# Side-chain requirements of a nanobody against a bacterial GIY-YIG domain-containing protein

A lysine projected from a helix of the target, a bacterial GIY-YIG domain-containing protein, to meet both CDR1 and CDR3 of the starting nanobody. Leucine and isoleucine formed a hydrophobic patch beside it, surrounded by further basic residues. All structures and binding effects described here were computed, not measured.

Target sequence: MNDKGYFVYILLCADGTFYTGTSNDVDKRVKTHNSGKGAKYTKTRRPVKLLYTEKLTDKSAALKREIEIKKLSRMKKEKLLDMNGINWR

Starting nanobody: QVQLVESGGGLVQAGGSLRLSCVVSGSDFDSFNSGWYRQAPGKQRELVAAINPEGITYYVDSVKGRFTISKDNAKKTVYLQMNSLKPEDTADYFCNLLEIGEGAKEVWGQGTQVTVSS

Numbering runs sequentially along each chain, without an antibody scheme. Each mutant was made from, and compared with, the parent sequence, meaning the best design at that point. Substitutions were carried forward only where stated.

## CDR3 against the target helix

L98F, in CDR3, was predicted to weaken binding. The binder's Leu98 had rested against target Ile67, Lys70 and Lys71, whereas phenylalanine reached only the lysines. Binder Glu102 gained a backbone hydrogen bond to target Tyr41, but binder Tyr37 and Ala104 lost hold of Lys71, suggesting that the rigid ring fitted the helix poorly.

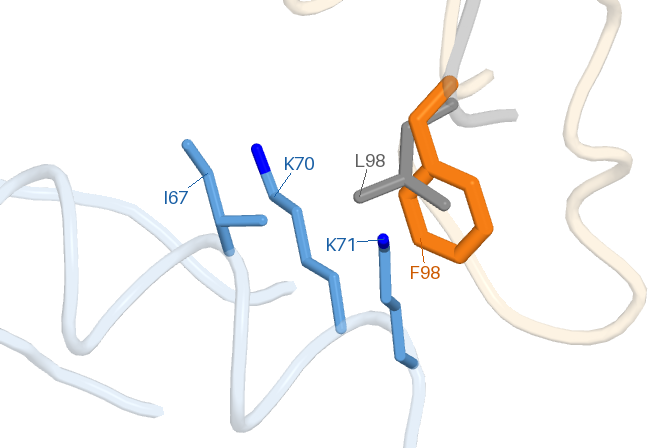
L98F is shown with the old side chain gray, the new one orange, and target Ile67, Lys70 and Lys71 blue. Each close-up shows one of several predicted models, with close polar atoms joined by dashes; the text follows the consensus of the predictions, so the two can differ.

The CDR3 mutant L98V/A104W underperformed in silico. The shorter valine retained only target Lys70, while tryptophan gave up alanine's contact with target Lys71 and merely grazed Lys70. Either loss of packing could have been responsible.

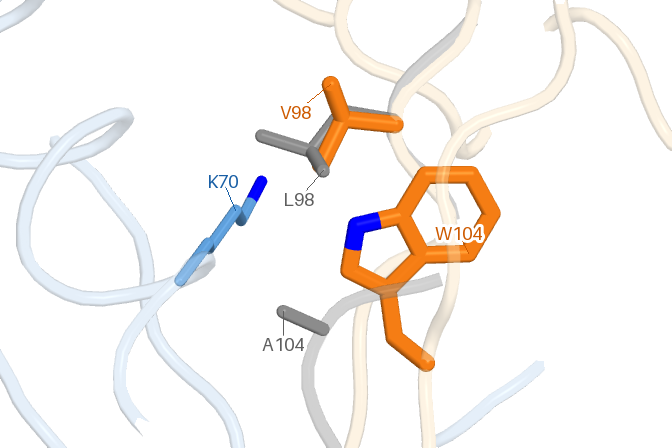
L98V/A104W appears beside target Lys70, with the old binder laid onto the new pose.

## CDR1 and CDR2 at the target loop and helix

With D28E, in CDR1, predicted binding was unchanged. Aspartate had formed a salt bridge with target Lys40; the longer glutamate kept the charge but found no lasting partner.

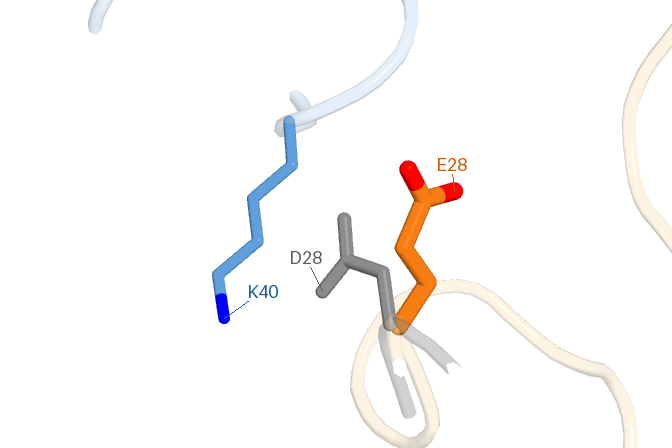
D28E is shown with target Lys40.

S31D/T57I, spanning CDR1 and CDR2, was predicted to bind about as well as the parent sequence. Aspartate settled against target Lys40, which serine had only brushed, while binder position 57 stayed at the fringe of target Ser60 and Leu63. Binder Asn33 and Ala104 lost their packing against target Lys70 and Lys71, respectively, perhaps offsetting the new contact.

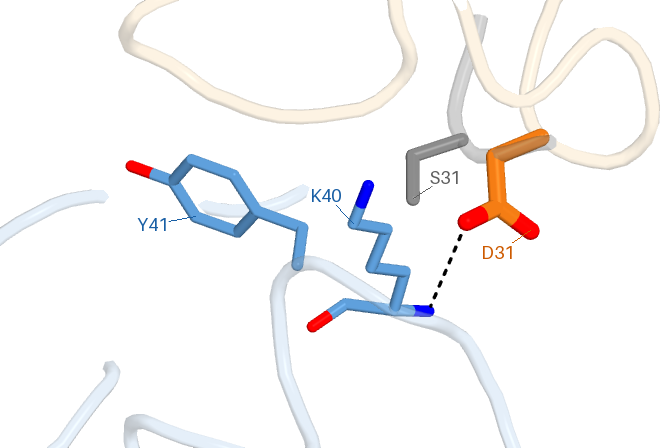
S31D is shown near target Lys40 and Tyr41.

D28W left predicted binding essentially unchanged. Tryptophan abolished the salt bridge to target Lys40 and made no stable contact in its place, again suggesting that this ion pair contributed little.

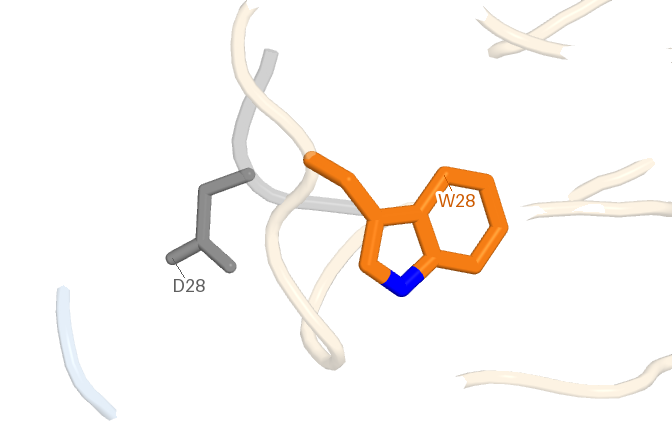
D28W appears with the old binder laid onto the new pose and no target residue close enough to draw.

A50M, in CDR2, was predicted to bind far worse. Alanine had sat just at the edge of contact with target Leu63 and Ile67, and the mutant could not be placed reliably on the target. Methionine suits such hydrophobic neighbours chemically, so lack of room was a plausible cause.

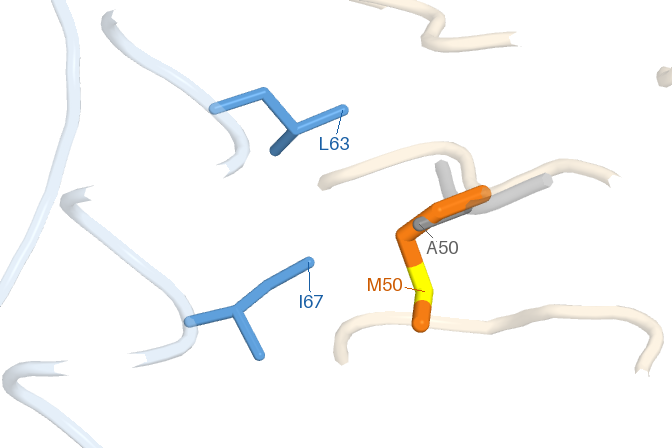
A50M is shown facing target Leu63 and Ile67.

## The CDR3 tip and the target strand

G101A performed on a par with the parent sequence in silico. Glycine had lain loosely near target Phe18, Tyr41 and Lys77. The added methyl group met Tyr41, and binder Glu102 gained a main-chain hydrogen bond with Phe18, without evident benefit.

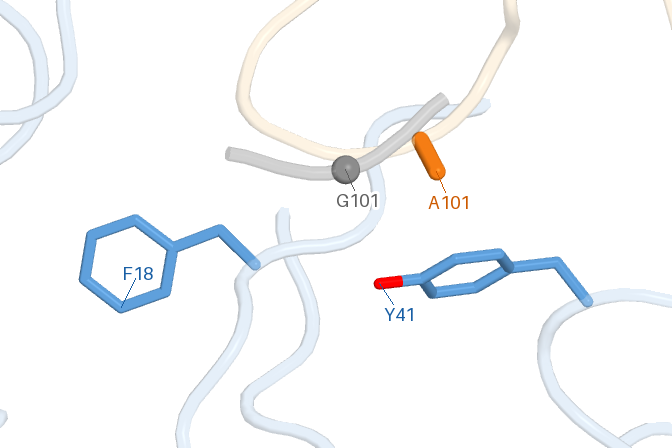
G101A is shown with target Phe18 and Tyr41.

E102N was predicted neither to strengthen nor to weaken binding. Asparagine stayed against target Thr17, replaced the salt bridge to target Arg74 with a hydrogen bond and packing, and paired its backbone with that of target Phe18. Binder Asp28 lost its salt bridge. Neutral polar contacts apparently could stand in for the charge.

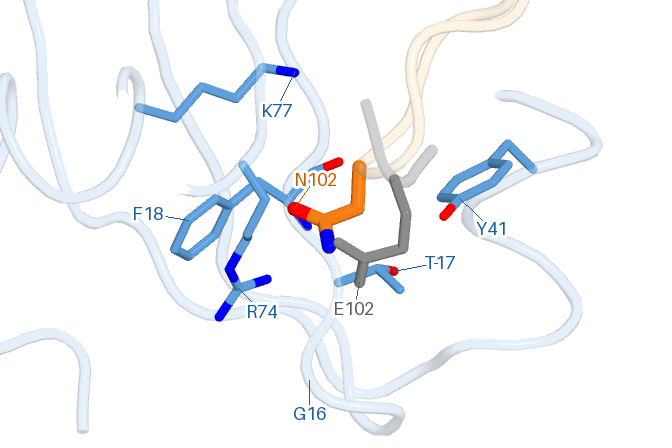
E102N appears among target residues including Thr17, Phe18 and Arg74.

For G101Y, predicted binding was greatly reduced. No dependable model of the complex emerged, so the new contacts were unknown. The space beside target Tyr41 that had accepted a methyl group probably could not hold a phenol ring.

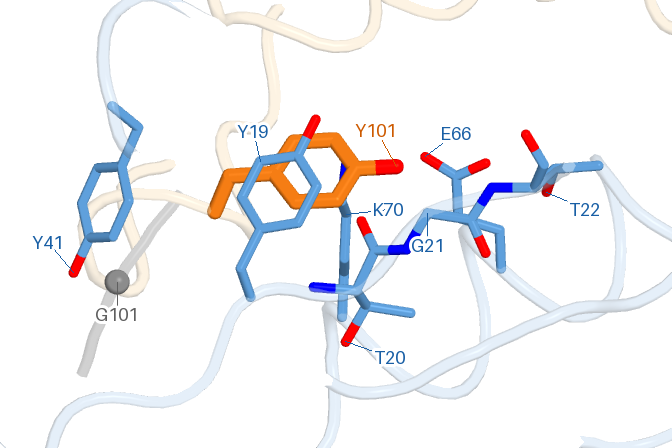
G101Y is laid onto the earlier design's pose, near target Tyr19, Thr20, Tyr41 and Lys70.

## CDR2 and the charged rim

A50M/E54Y, both in CDR2, was expected to be a much weaker binder. It removed the glutamate that had paired with target Arg29, and its position on the target was uncertain. Because A50M alone had been similarly damaging, the tyrosine could not be judged.

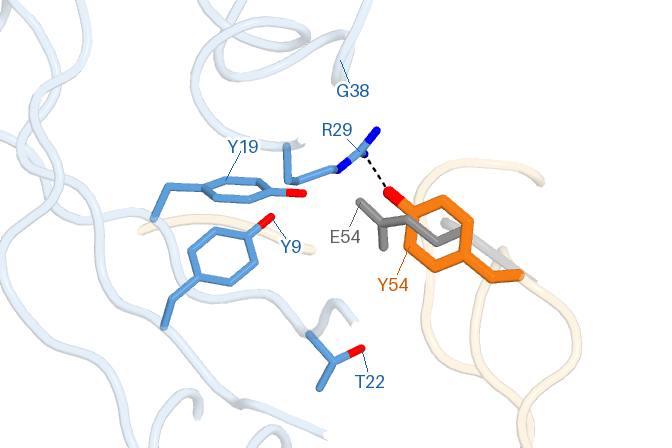
E54Y is shown with target residues including Tyr19, Thr22 and Arg29.

N52S/L98R, in CDR2 and CDR3, underperformed severely in silico and gave no trustworthy binding geometry. Binder Asn52 had touched target Leu63 and hydrogen-bonded to target Glu66. Serine may have been too short for that role, or arginine may have been repelled by target Lys70 and Lys71.

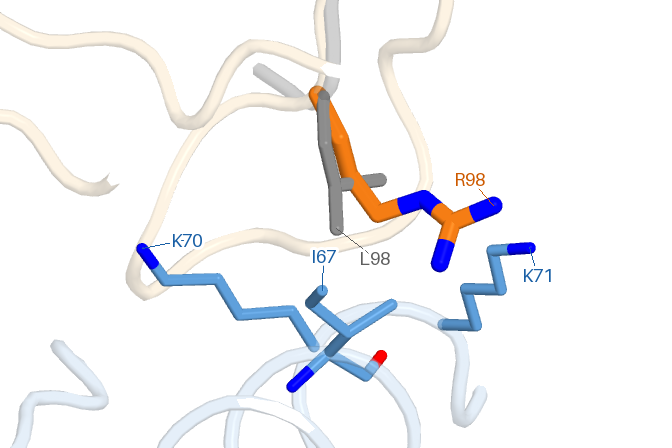
L98R is laid onto the earlier design's pose, beside target Ile67, Lys70 and Lys71.

D28G/E102Y was predicted to bind worse. The salt bridges to target Lys40 and Arg74 both disappeared, although tyrosine still lay against target Thr17. Earlier tolerance at binder position 28 pointed to the loss at Arg74, but a more flexible CDR1 could also have contributed.

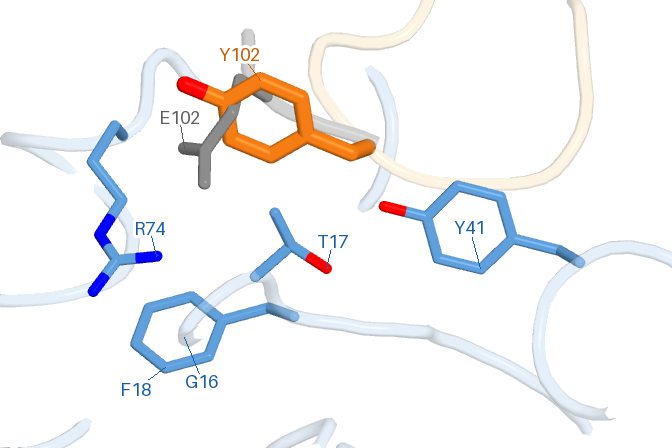
E102Y appears near target Thr17, Phe18, Tyr41 and Arg74.

Y59W, in CDR2, reduced predicted binding. Both rings made only glancing contact with target Ser60, so the contacts did not explain the result.

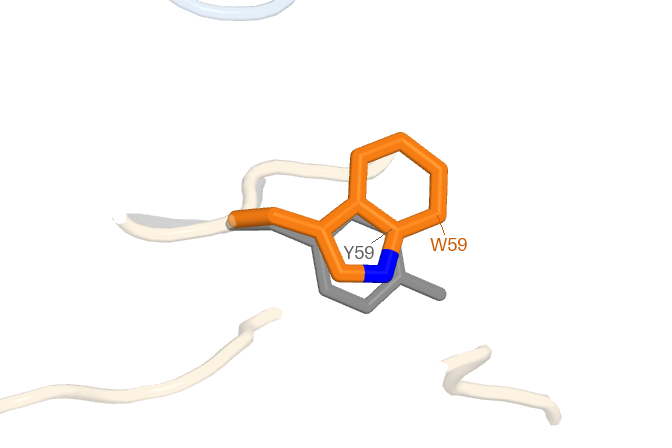
Y59W is shown with no target residue near enough to draw.

## The helix and its neighbouring strand

With N33T, in CDR1, predicted binding stayed about the same. The threonine hydroxyl offered similar polar chemistry, and the hydrogen bonds to target Glu66 and Lys70 persisted. Packing shifted from Lys70 to target Ile67, and binder Ile100 also drew away from Lys70.

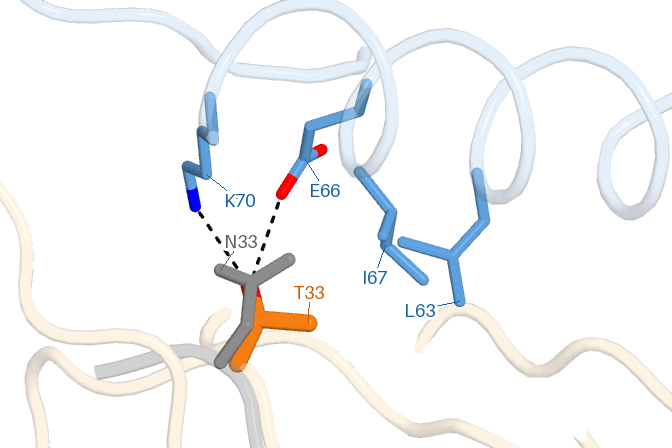
N33T is shown with target Leu63, Glu66, Ile67 and Lys70.

I56F/A104G, in CDR2 and CDR3, outperformed the parent sequence in silico and replaced it. Phenylalanine kept isoleucine's contacts with target Thr22, Lys59 and Leu63 and extended to Ser23, Asn24 and Ala62, while glycine gave up the contact with target Lys71. A broad ring spanning strand and helix was the likelier source of the gain, although neither substitution was tested alone.

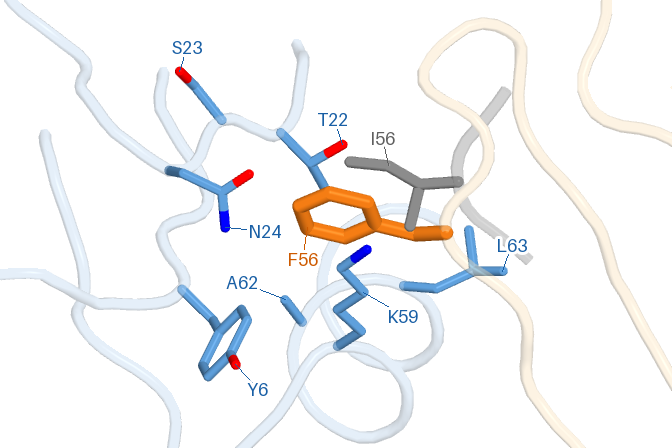
I56F appears among target Thr22, Ser23, Asn24, Lys59, Ala62 and Leu63.

## Binder positions 31 and 56

S31D, now on its own, was predicted to strengthen binding and was carried forward. Where serine had skimmed target Lys40, aspartate nestled against target Ala39 and Lys40 and hydrogen-bonded to the backbone of Lys40 and Tyr41. Binder Ile100 also gained packing with Tyr41. A carboxylate suits backbone amides beside a lysine; the neutral result of S31D/T57I may have reflected T57I or the earlier parent sequence.

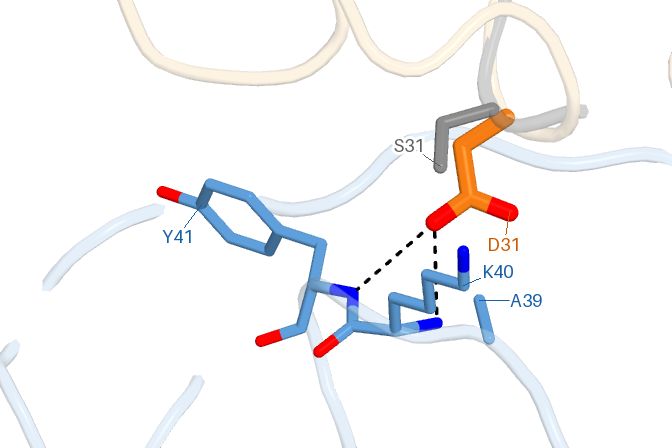
S31D is shown beside target Ala39, Lys40 and Tyr41.

F56Y improved predicted binding and entered the parent sequence. Tyrosine retained target Thr22, Lys59, Ala62 and Leu63 but not Ser23. Nearby, binder Glu54 lost a hydrogen bond to Thr22 and no longer lay close to the like charge of target Glu66. Reduced repulsion may have helped, but the new hydroxyl had no evident partner.

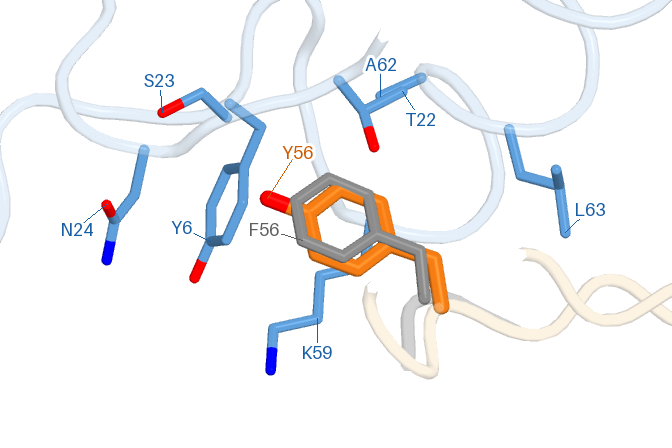
F56Y appears with target residues including Thr22, Lys59, Ala62 and Leu63.

D31R was expected to give a weaker binder. Arginine lost the hydrogen bonds to the target backbone at Lys40 and Tyr41 and scarcely reached that loop, while binder Ile100 parted from Tyr41. A long cation seemed ill suited to a site offering amide donors and a lysine.

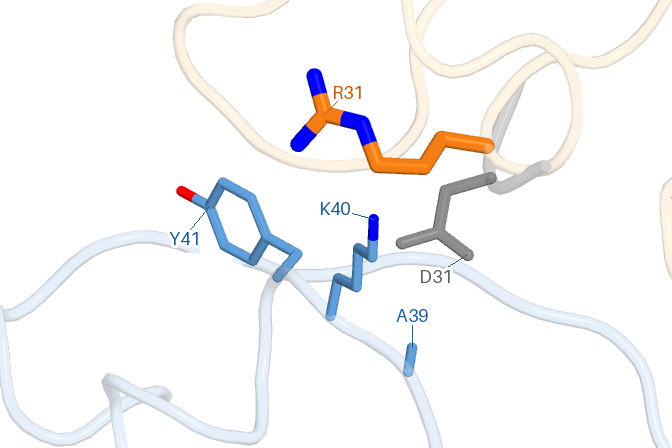
D31R is shown beside target Ala39, Lys40 and Tyr41.

## CDR3 along the strand edge

I100S was predicted to bind better and was retained. Isoleucine had leaned on target Tyr41; serine instead lay against target Tyr19, paired its backbone with that of target Thr20 and hydrogen-bonded to target Lys70. Binder Glu102 gained a main-chain bond with target Phe18, and binder Asn33 packed against Lys70. The small polar side chain probably let CDR3 settle along the strand.

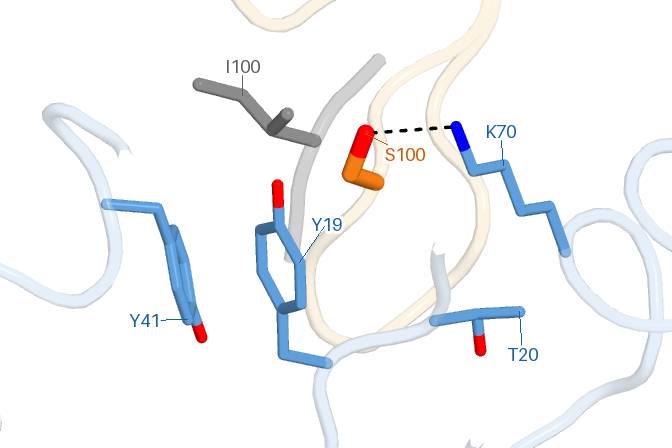
I100S is shown with target Tyr19, Thr20, Tyr41 and Lys70.

## The interface as a whole

The best design carried S31D/I56Y/I100S/A104G. It was predicted to bind far better than the starting nanobody, and its interface was modelled with confidence.

Final nanobody: QVQLVESGGGLVQAGGSLRLSCVVSGSDFDDFNSGWYRQAPGKQRELVAAINPEGYTYYVDSVKGRFTISKDNAKKTVYLQMNSLKPEDTADYFCNLLESGEGGKEVWGQGTQVTVSS

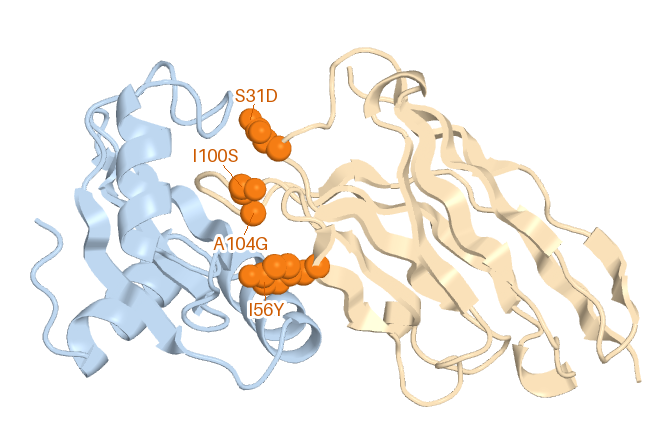
The final complex is shown with the target pale blue, the binder pale orange, and side chains that differ from the start as orange spheres.

Along the target helix, the predictions favored an aromatic residue, preferably tyrosine, at binder position 56 over target Ala62 and Leu63, and leucine at 98 against target Ile67. Short polar residues at binder positions 33 and 52 hydrogen-bonded to target Glu66. Binder Tyr58 covered target Leu63 and Lys64, and binder Tyr37 and Glu106 held target Lys71, although these were never varied.

Away from that helix, the predictions favored aspartate at binder position 31 for the target's Lys40 loop, serine at 100 for pairing with the strand, and glutamate or asparagine at 102 for target Arg74. Binder Glu54 paired with target Arg29, but again lay near target Glu66 in the final model, so relief of that repulsion was not lasting. The salt bridge from binder Asp28 appeared dispensable.

The predictions argued against bulk at binder positions 50 and 101, arginine at 31, tryptophan at 59, and the replacements tried for Leu98. Overall, they favored a ring where strand and helix offered room, and small side chains where the binder approached the target closely.